# Nanobody changes on the sheet of ribosomal protein bS6

The nanobody covered a face of bacterial small ribosomal subunit protein bS6 built mostly from beta strands, where aliphatic and aromatic side chains lay among charged ones.

Target sequence: MNTYETVLIASSKLADNSVLDLQKKIETVLNKHQGKITQWDDWGNRKLSYKIKKENTGHYVCMNYTASPTVIRELEQSLKFNDDILKYLTIRLKGEKQ

Starting nanobody: QVQLVESGGGSVQAGGSLRLSCAASGNISSINVMGWFRQGPGKEREGVASIHLELGLIYYTDSVKGRFTISQDNAKNTIYLQMNSLKPEDTAMYFCAGARRFRPGLLPAGAVDYWGRGTQVTVSS

Backbone model:
Amino acid sequence: MNTYETVLIASSKLADNSVLDLQKKIETVLNKHQGKITQWDDWGNRKLSYKIKKENTGHYVCMNYTASPTVIRELEQSLKFNDDILKYLTIRLKGEKQ
Amino acid sequence: QVQLVESGGGSVQAGGSLRLSCAASGNISSINVMGWFRQGPGKEREGVASIHLELGLIYYTDSVKGRFTISQDNAKNTIYLQMNSLKPEDTAMYFCAGARRFRPGLLPAGAVDYWGRGTQVTVSS
């Protein structure tokens, strides 16, 4: 089990309940594989410095979570194929040698 | 490890322009936020501008909005600070900074993982 941080940029056109649904889907994937979300930071809508998928604004969420490396690939594939996700970026926090 | 090297400092008259560069080398894939700080004589180091390299967020301190522009090149291992309409109060040592973790807003000094050595900017009246 490793600790990760992922920033999601979702379409700013999503309703708030759609963001909650996204959180629940991610929790389900993680919990199925003995991971969990440890922090969910909703940064709200932010103006982008450049367009992503023709949008100038994105809804930013930063989450911290525990997962196995295998679950990370599954999670990121689900984000990649979600039309409401403009971009995502994941970093590993713990267990990493310097 | 990451090494940050600033360049482009110098002396200029008020109203002039300078462009700072910061080149990153080493394990640069671990850097997600870069920015510029400055420290004037007898003052604390303050954040000036920051850019999220992949995520497209840019922030400025209020005193430089509209005058300074932070940017990155296509390779994302170099950032720039274009400083226009310079004032004597902009005189400072300017430091490049890098951070691993994401956060909203201007990069605070406590969140910086890597510092450059600094480059001097002097603006005469």

All structures and binding outcomes here were predicted, and none was measured. Each round changed the baseline, meaning the best design so far. Positions are numbered sequentially along each chain, without an antibody numbering scheme.

## Round 1: N to K at position 32, E to F at 54, R to S at 101

Binder N32 grazed target L89 and I91. Binder E54 and R101 formed salt bridges with target K87 and E5, respectively. The variant was a poorer predicted binder and had no reliable pose. Losing both bridges may have contributed.

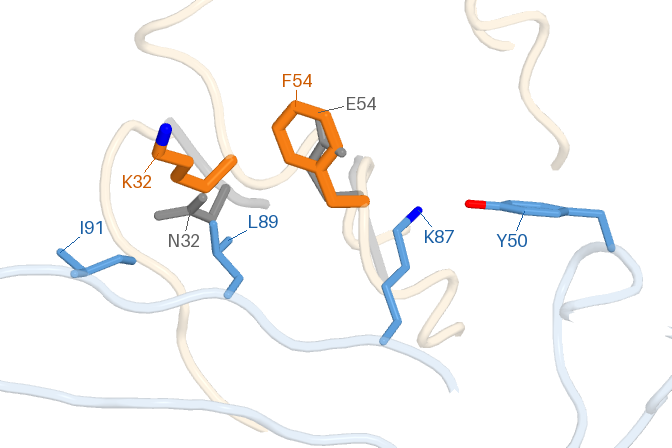
E to F at 54 and N to K at 32, with old side chains gray, new ones orange, and target Y50, K87, L89 and I91 blue. Here and below, any dashes link polar atoms that lie close in one sampled model; the description keeps to bonds found in a majority of the models.

## Round 2: V to I at position 33

V33, in CDR1, had no consistent target contact. The change gave a better predicted binder and entered the baseline. I33 made no consistent contact either, leaving the gain unexplained.

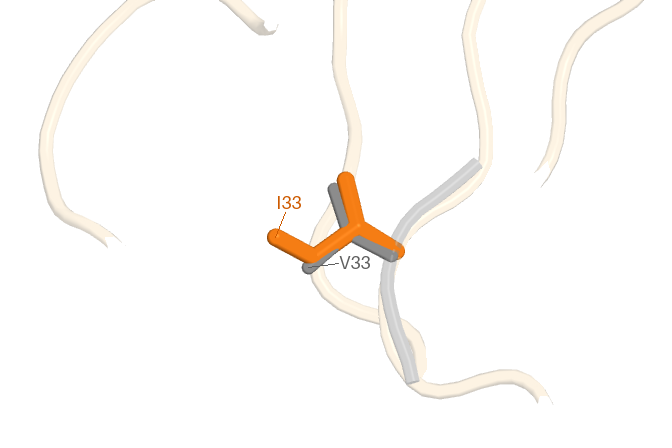
V to I at 33, with no target residue close enough to draw.

## Round 3: L to F at position 55

In CDR2, L55 rested on target V7, I9 and L89 and made a backbone hydrogen bond to Y60. By the model, the variant was less likely to bind. F55 met target I9, K87 and L89, while hydrogen bonds to R46, S49, Y50 and Y60 disappeared. In this setting, the ring may have displaced the loop.

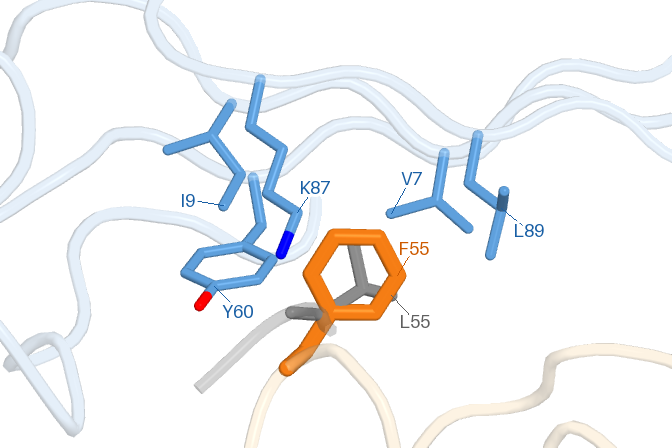
L to F at 55, beside target V7, I9, Y60, K87 and L89.

## Round 4: E to F at position 54

Besides its salt bridge, binder E54 made backbone hydrogen bonds to target Y50 and K87 and touched L89. The result was a poorer predicted binder. F54 kept the K87 backbone bond and L89 contact, but the bridge and bonds to target S49, Y50 and Y60 were lost, probably without enough new packing to compensate.

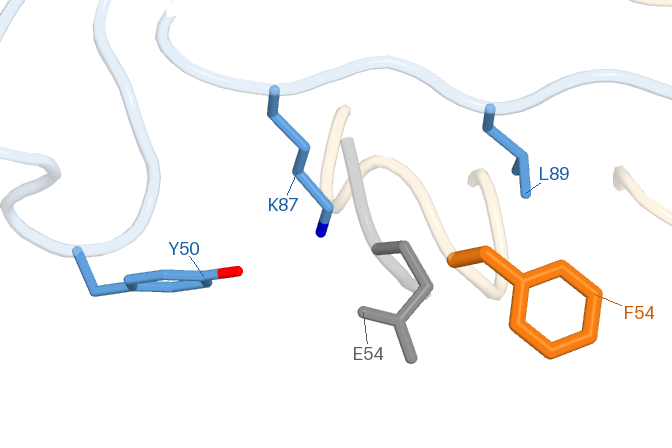
E to F at 54, beside target Y50, K87 and L89.

## Round 5: E to F at position 54, L to F at 55, R to H at 100

Binder E54 paired with target K87, L55 lay on target V7, I9 and L89, and R100 in CDR3 hydrogen-bonded to the backbone of target R92. This combination was a better predicted binder and became the baseline.

F54 packed against target K87 and L89, and F55 spanned V7, I9, Y60, K87, Y88 and L89. H100 kept the R92 bond and added packing on target I91. Broader nonpolar coverage plausibly outweighed losing the salt bridge and binder G56's bonds to target S49. Each phenylalanine had hurt alone, so they may have depended on each other or on H100.

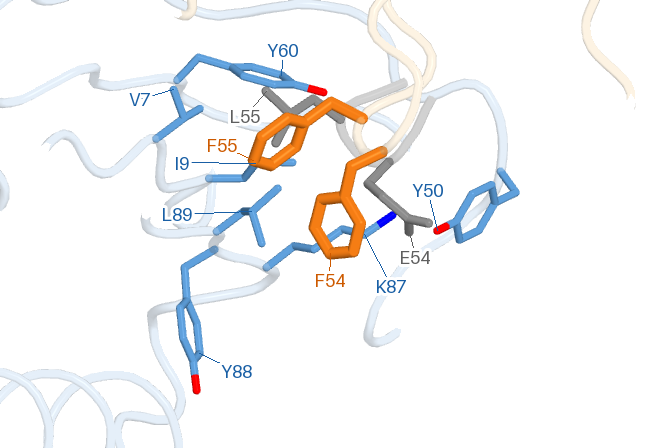
L to F at 55 and E to F at 54, with target V7, I9, Y50, Y60, K87, Y88 and L89.

## Round 6: L to P at position 106

L106, in CDR3, had no lasting target contact. Binding became far less likely, by the model. P106 also stayed off the target, but binder H52 and L57 lost target W43, and binder Y59 lost its bond to target R46. Proline may have reshaped the loop in this sequence context.

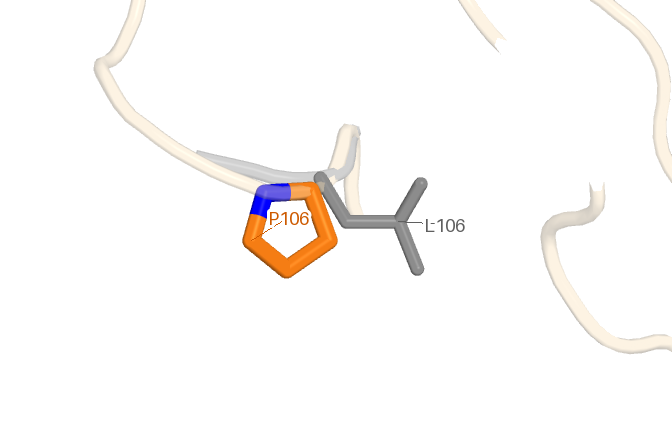
L to P at 106, with no target residue in drawing range.

## Round 7: R to Q at position 101

Binder R101 formed a salt bridge with target E5 and lay against L93. Glutamine made a far poorer predicted binder, with no dependable pose. Being shorter and neutral, it probably could not replace the charge pairing.

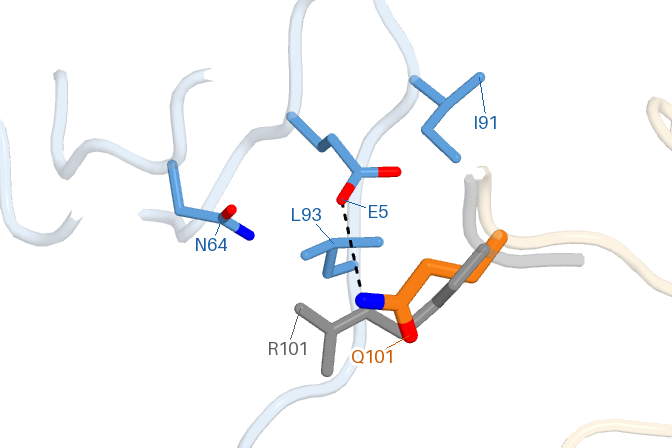
R to Q at 101, near target E5, N64, I91 and L93.

## Round 8: N to A at position 32

N32, in CDR1, only brushed target L89 and I91. The model rated the variant far less likely to bind and could not place it reliably. Such light contacts did not explain the loss; asparagine may have supported the loop's shape.

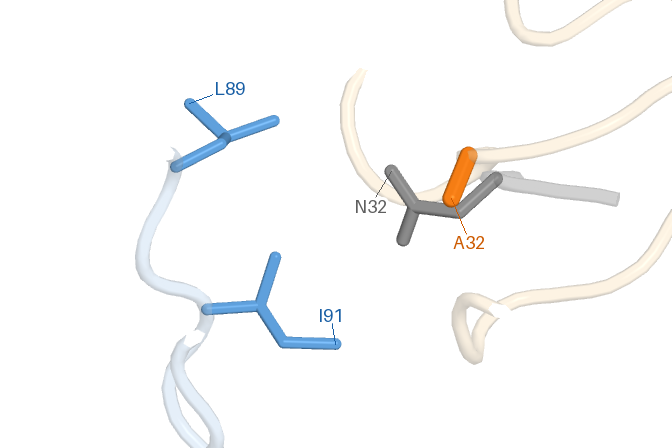
N to A at 32, near target L89 and I91.

## Round 9: H to I at position 52

H52, in CDR2, leaned on target W43. A better predicted binder resulted, and the change was kept. I52 held the same contact, although binder Y59 lost its bond to target R46. A fully nonpolar side chain may have suited the indole ring better.

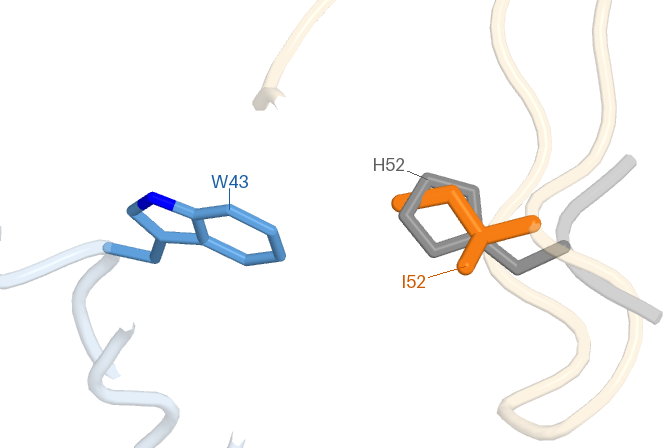
H to I at 52, beside target W43.

## Round 10: R to S at position 103, L to P at 106, A to S at 111

Of these CDR3 residues, only R103 reached the target, grazing W43. The variant was more likely to bind, by the model, and all three changes carried forward.

S103 still grazed W43, P106 and S111 had no steady contacts, and binder F55 gained a backbone hydrogen bond to target S49. The benefit was probably indirect. P106, harmful in round 6, was tolerated alongside binder I52 and the two serines.

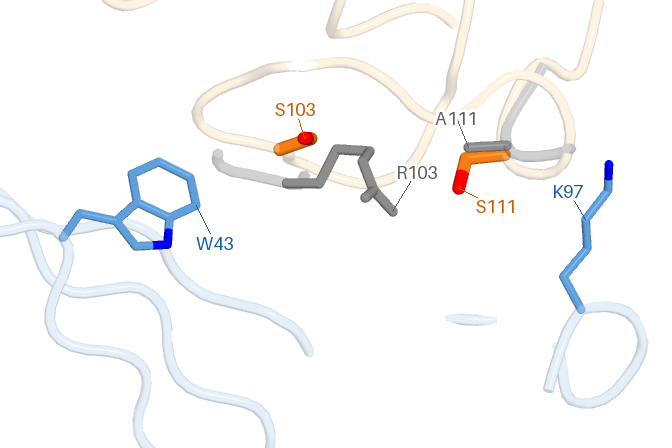
R to S at 103 and A to S at 111, with target W43 and K97.

## Round 11: N to V at position 32, F to W at 54, P to V at 104

Binder N32 skimmed target L89 and I91, F54 covered target K87 and L89, and P104 sat on target W43. Together the changes gave a far poorer predicted binder. V32 packed against I91 and V104 retained W43, but W54 lost packing on K87. Binder H100 lost target I91 and R92, perhaps crowded out by V32.

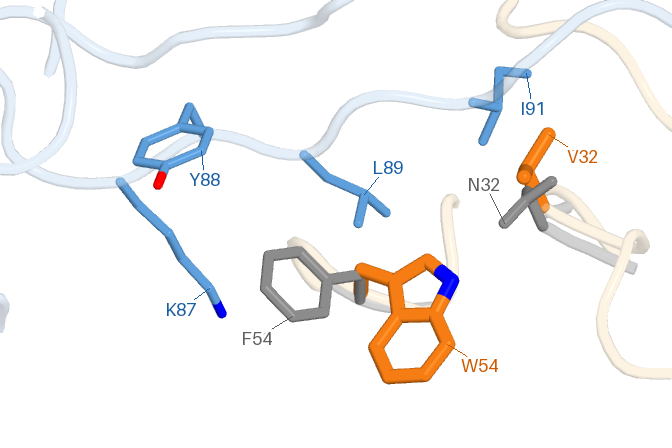
F to W at 54 and N to V at 32, with target K87, Y88, L89 and I91.

## Round 12: N to Y at position 32, F to M at 55, G to S at 56

Binder N32 lightly touched target L89 and I91, F55 filled the patch around target I9, and G56 grazed target S49. By the model, binding was far less likely. No trustworthy pose emerged, so the cause could not be assigned.

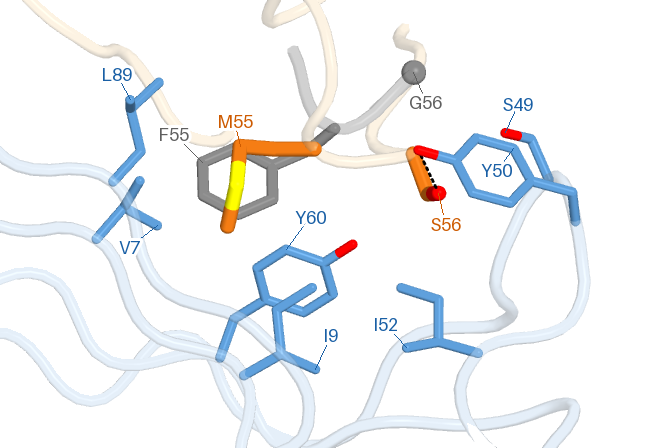
F to M at 55 and G to S at 56, with target V7, I9, S49, Y50, I52, Y60 and L89.

## Round 13: F to Q at position 55, R to Y at 101, P to D at 104

Binder F55 covered the nonpolar patch, R101 paired with target E5, and P104 touched target W43. This was a far poorer predicted binder, without a settled pose. Lost nonpolar packing and lost charge pairing could both have contributed.

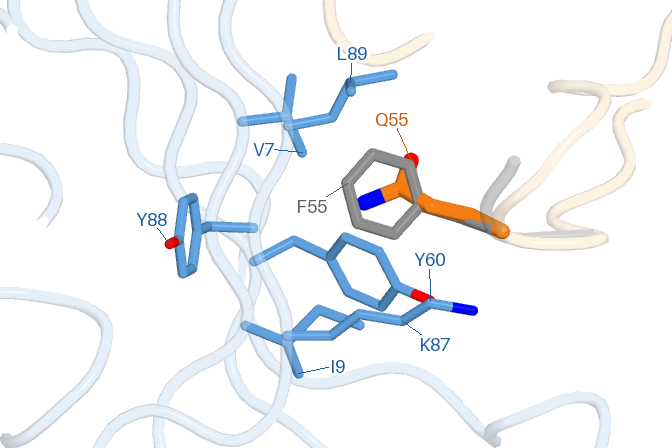
F to Q at 55, laid onto the earlier design's pose, with target V7, I9, Y60, K87, Y88 and L89.

## Round 14: I to T at position 28

I28, in CDR1, had no regular target contact. The variant was about as likely to bind, by the model, and the baseline stayed. T28 also lay off the interface, which probably explained the tolerance.

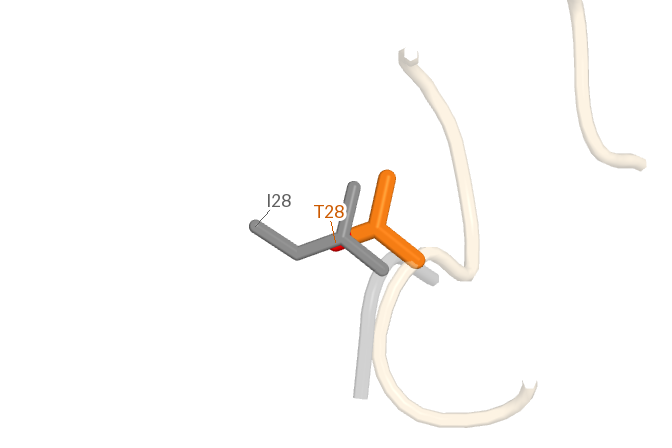
I to T at 28, with no target residue near enough to show.

## Round 15: S to V at position 103

Binder S103 made glancing contact with target W43. Valine gave a poorer predicted binder. It touched W43 just as lightly, and binder P104 gained a backbone bond to target R46, so the contacts did not explain the decline.

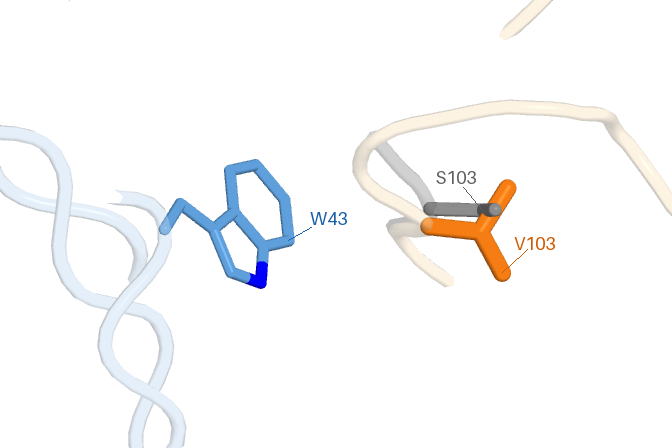
S to V at 103, near target W43.

## Round 16: F to L at position 55, L to I at 57, F to Y at 102

Binder F55 occupied the nonpolar patch, L57 met target W43, R46 and Y60, and F102 lay between target W43 and L89. The model found the variant far less likely to bind. It had no reliable pose, possibly because three packing residues changed shape at once.

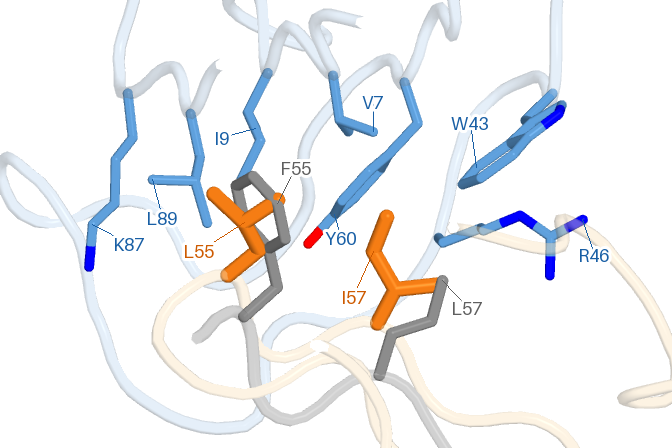
F to L at 55 and L to I at 57, with target V7, I9, W43, R46, Y60, K87 and L89.

## Round 17: F to Y at position 102

F102, in CDR3, contacted target E5, V7, W43, L89 and I91, with a backbone hydrogen bond to E5. Tyrosine made a far poorer predicted binder. Y102 lost L89 and binder F55 lost its bond to target S49, although binder P104 gained one to target R46. The added hydroxyl probably fitted badly in this largely nonpolar site.

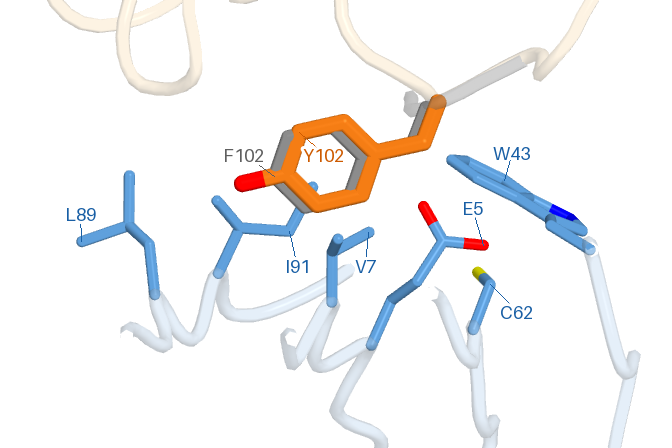
F to Y at 102, among target E5, V7, W43, C62, L89 and I91.

## Round 18: F to E at position 54, F to L at 55, H to R at 100

Binder F54 and F55 covered the sheet around target L89, while H100 engaged target I91 and R92. Restoring the starting residues made binding far less likely, by the model. E54 touched only target L89, L55 met target K87 and L89 with a backbone bond to Y50, and R100 grazed target I91. The shrunken coverage supported the packing explanation from round 5.

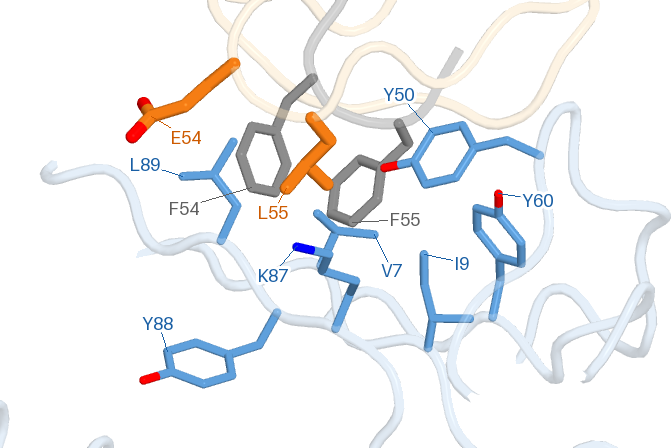
F to L at 55 and F to E at 54, with target V7, I9, Y50, Y60, K87, Y88 and L89.

## Round 19: P to N at position 104

Binder P104 rested against target W43. The variant was a comparable predicted binder and was not adopted. N104 kept that contact and hydrogen-bonded to target R46, a gain perhaps offset by losing proline's rigidity.

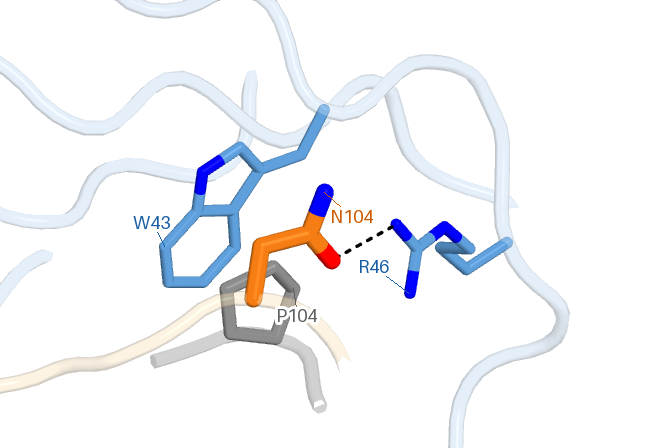
P to N at 104, beside target W43 and R46.

## The resulting design and what the predictions favored

The round 10 design was the best overall and a far better predicted binder than the start. It carried I33, I52, F54, F55, H100, S103, P106 and S111.

Final sequence: QVQLVESGGGSVQAGGSLRLSCAASGNISSINIMGWFRQGPGKEREGVASIILFFGLIYYTDSVKGRFTISQDNAKNTIYLQMNSLKPEDTAMYFCAGAHRFSPGPLPAGSVDYWGRGTQVTVSS

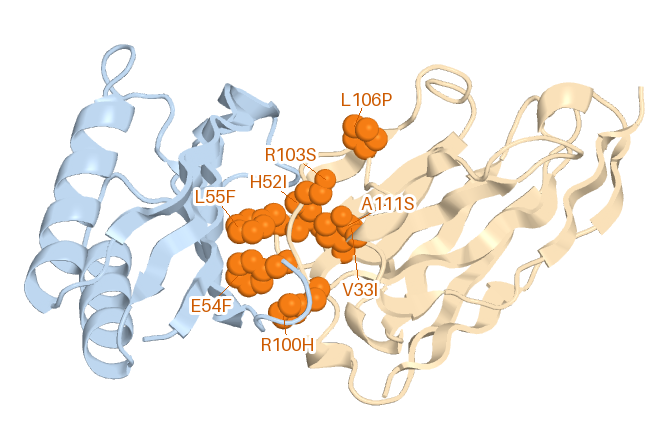
The final complex, with the target pale blue, the binder pale orange, and side chains differing from the start as orange spheres.

The predictions favored broad nonpolar coverage of the sheet. Binder F54, F55 and H100 helped as a set, covering target V7, I9, Y60, K87 to L89 and I91. Binder I52, L57, F102 and P104 surrounded target W43, with asparagine also tolerated at 104, while positively charged R101 paired with target E5. The model also preferred binder N32 and I33, and serine over valine at 103, for reasons the contacts left open.

The predictions argued against removing the charge at binder position 101, adding a hydroxyl at 102, or replacing N32. They also disfavored introducing F54, F55 or P106 alone, since each entered a better predicted binder only alongside other changes.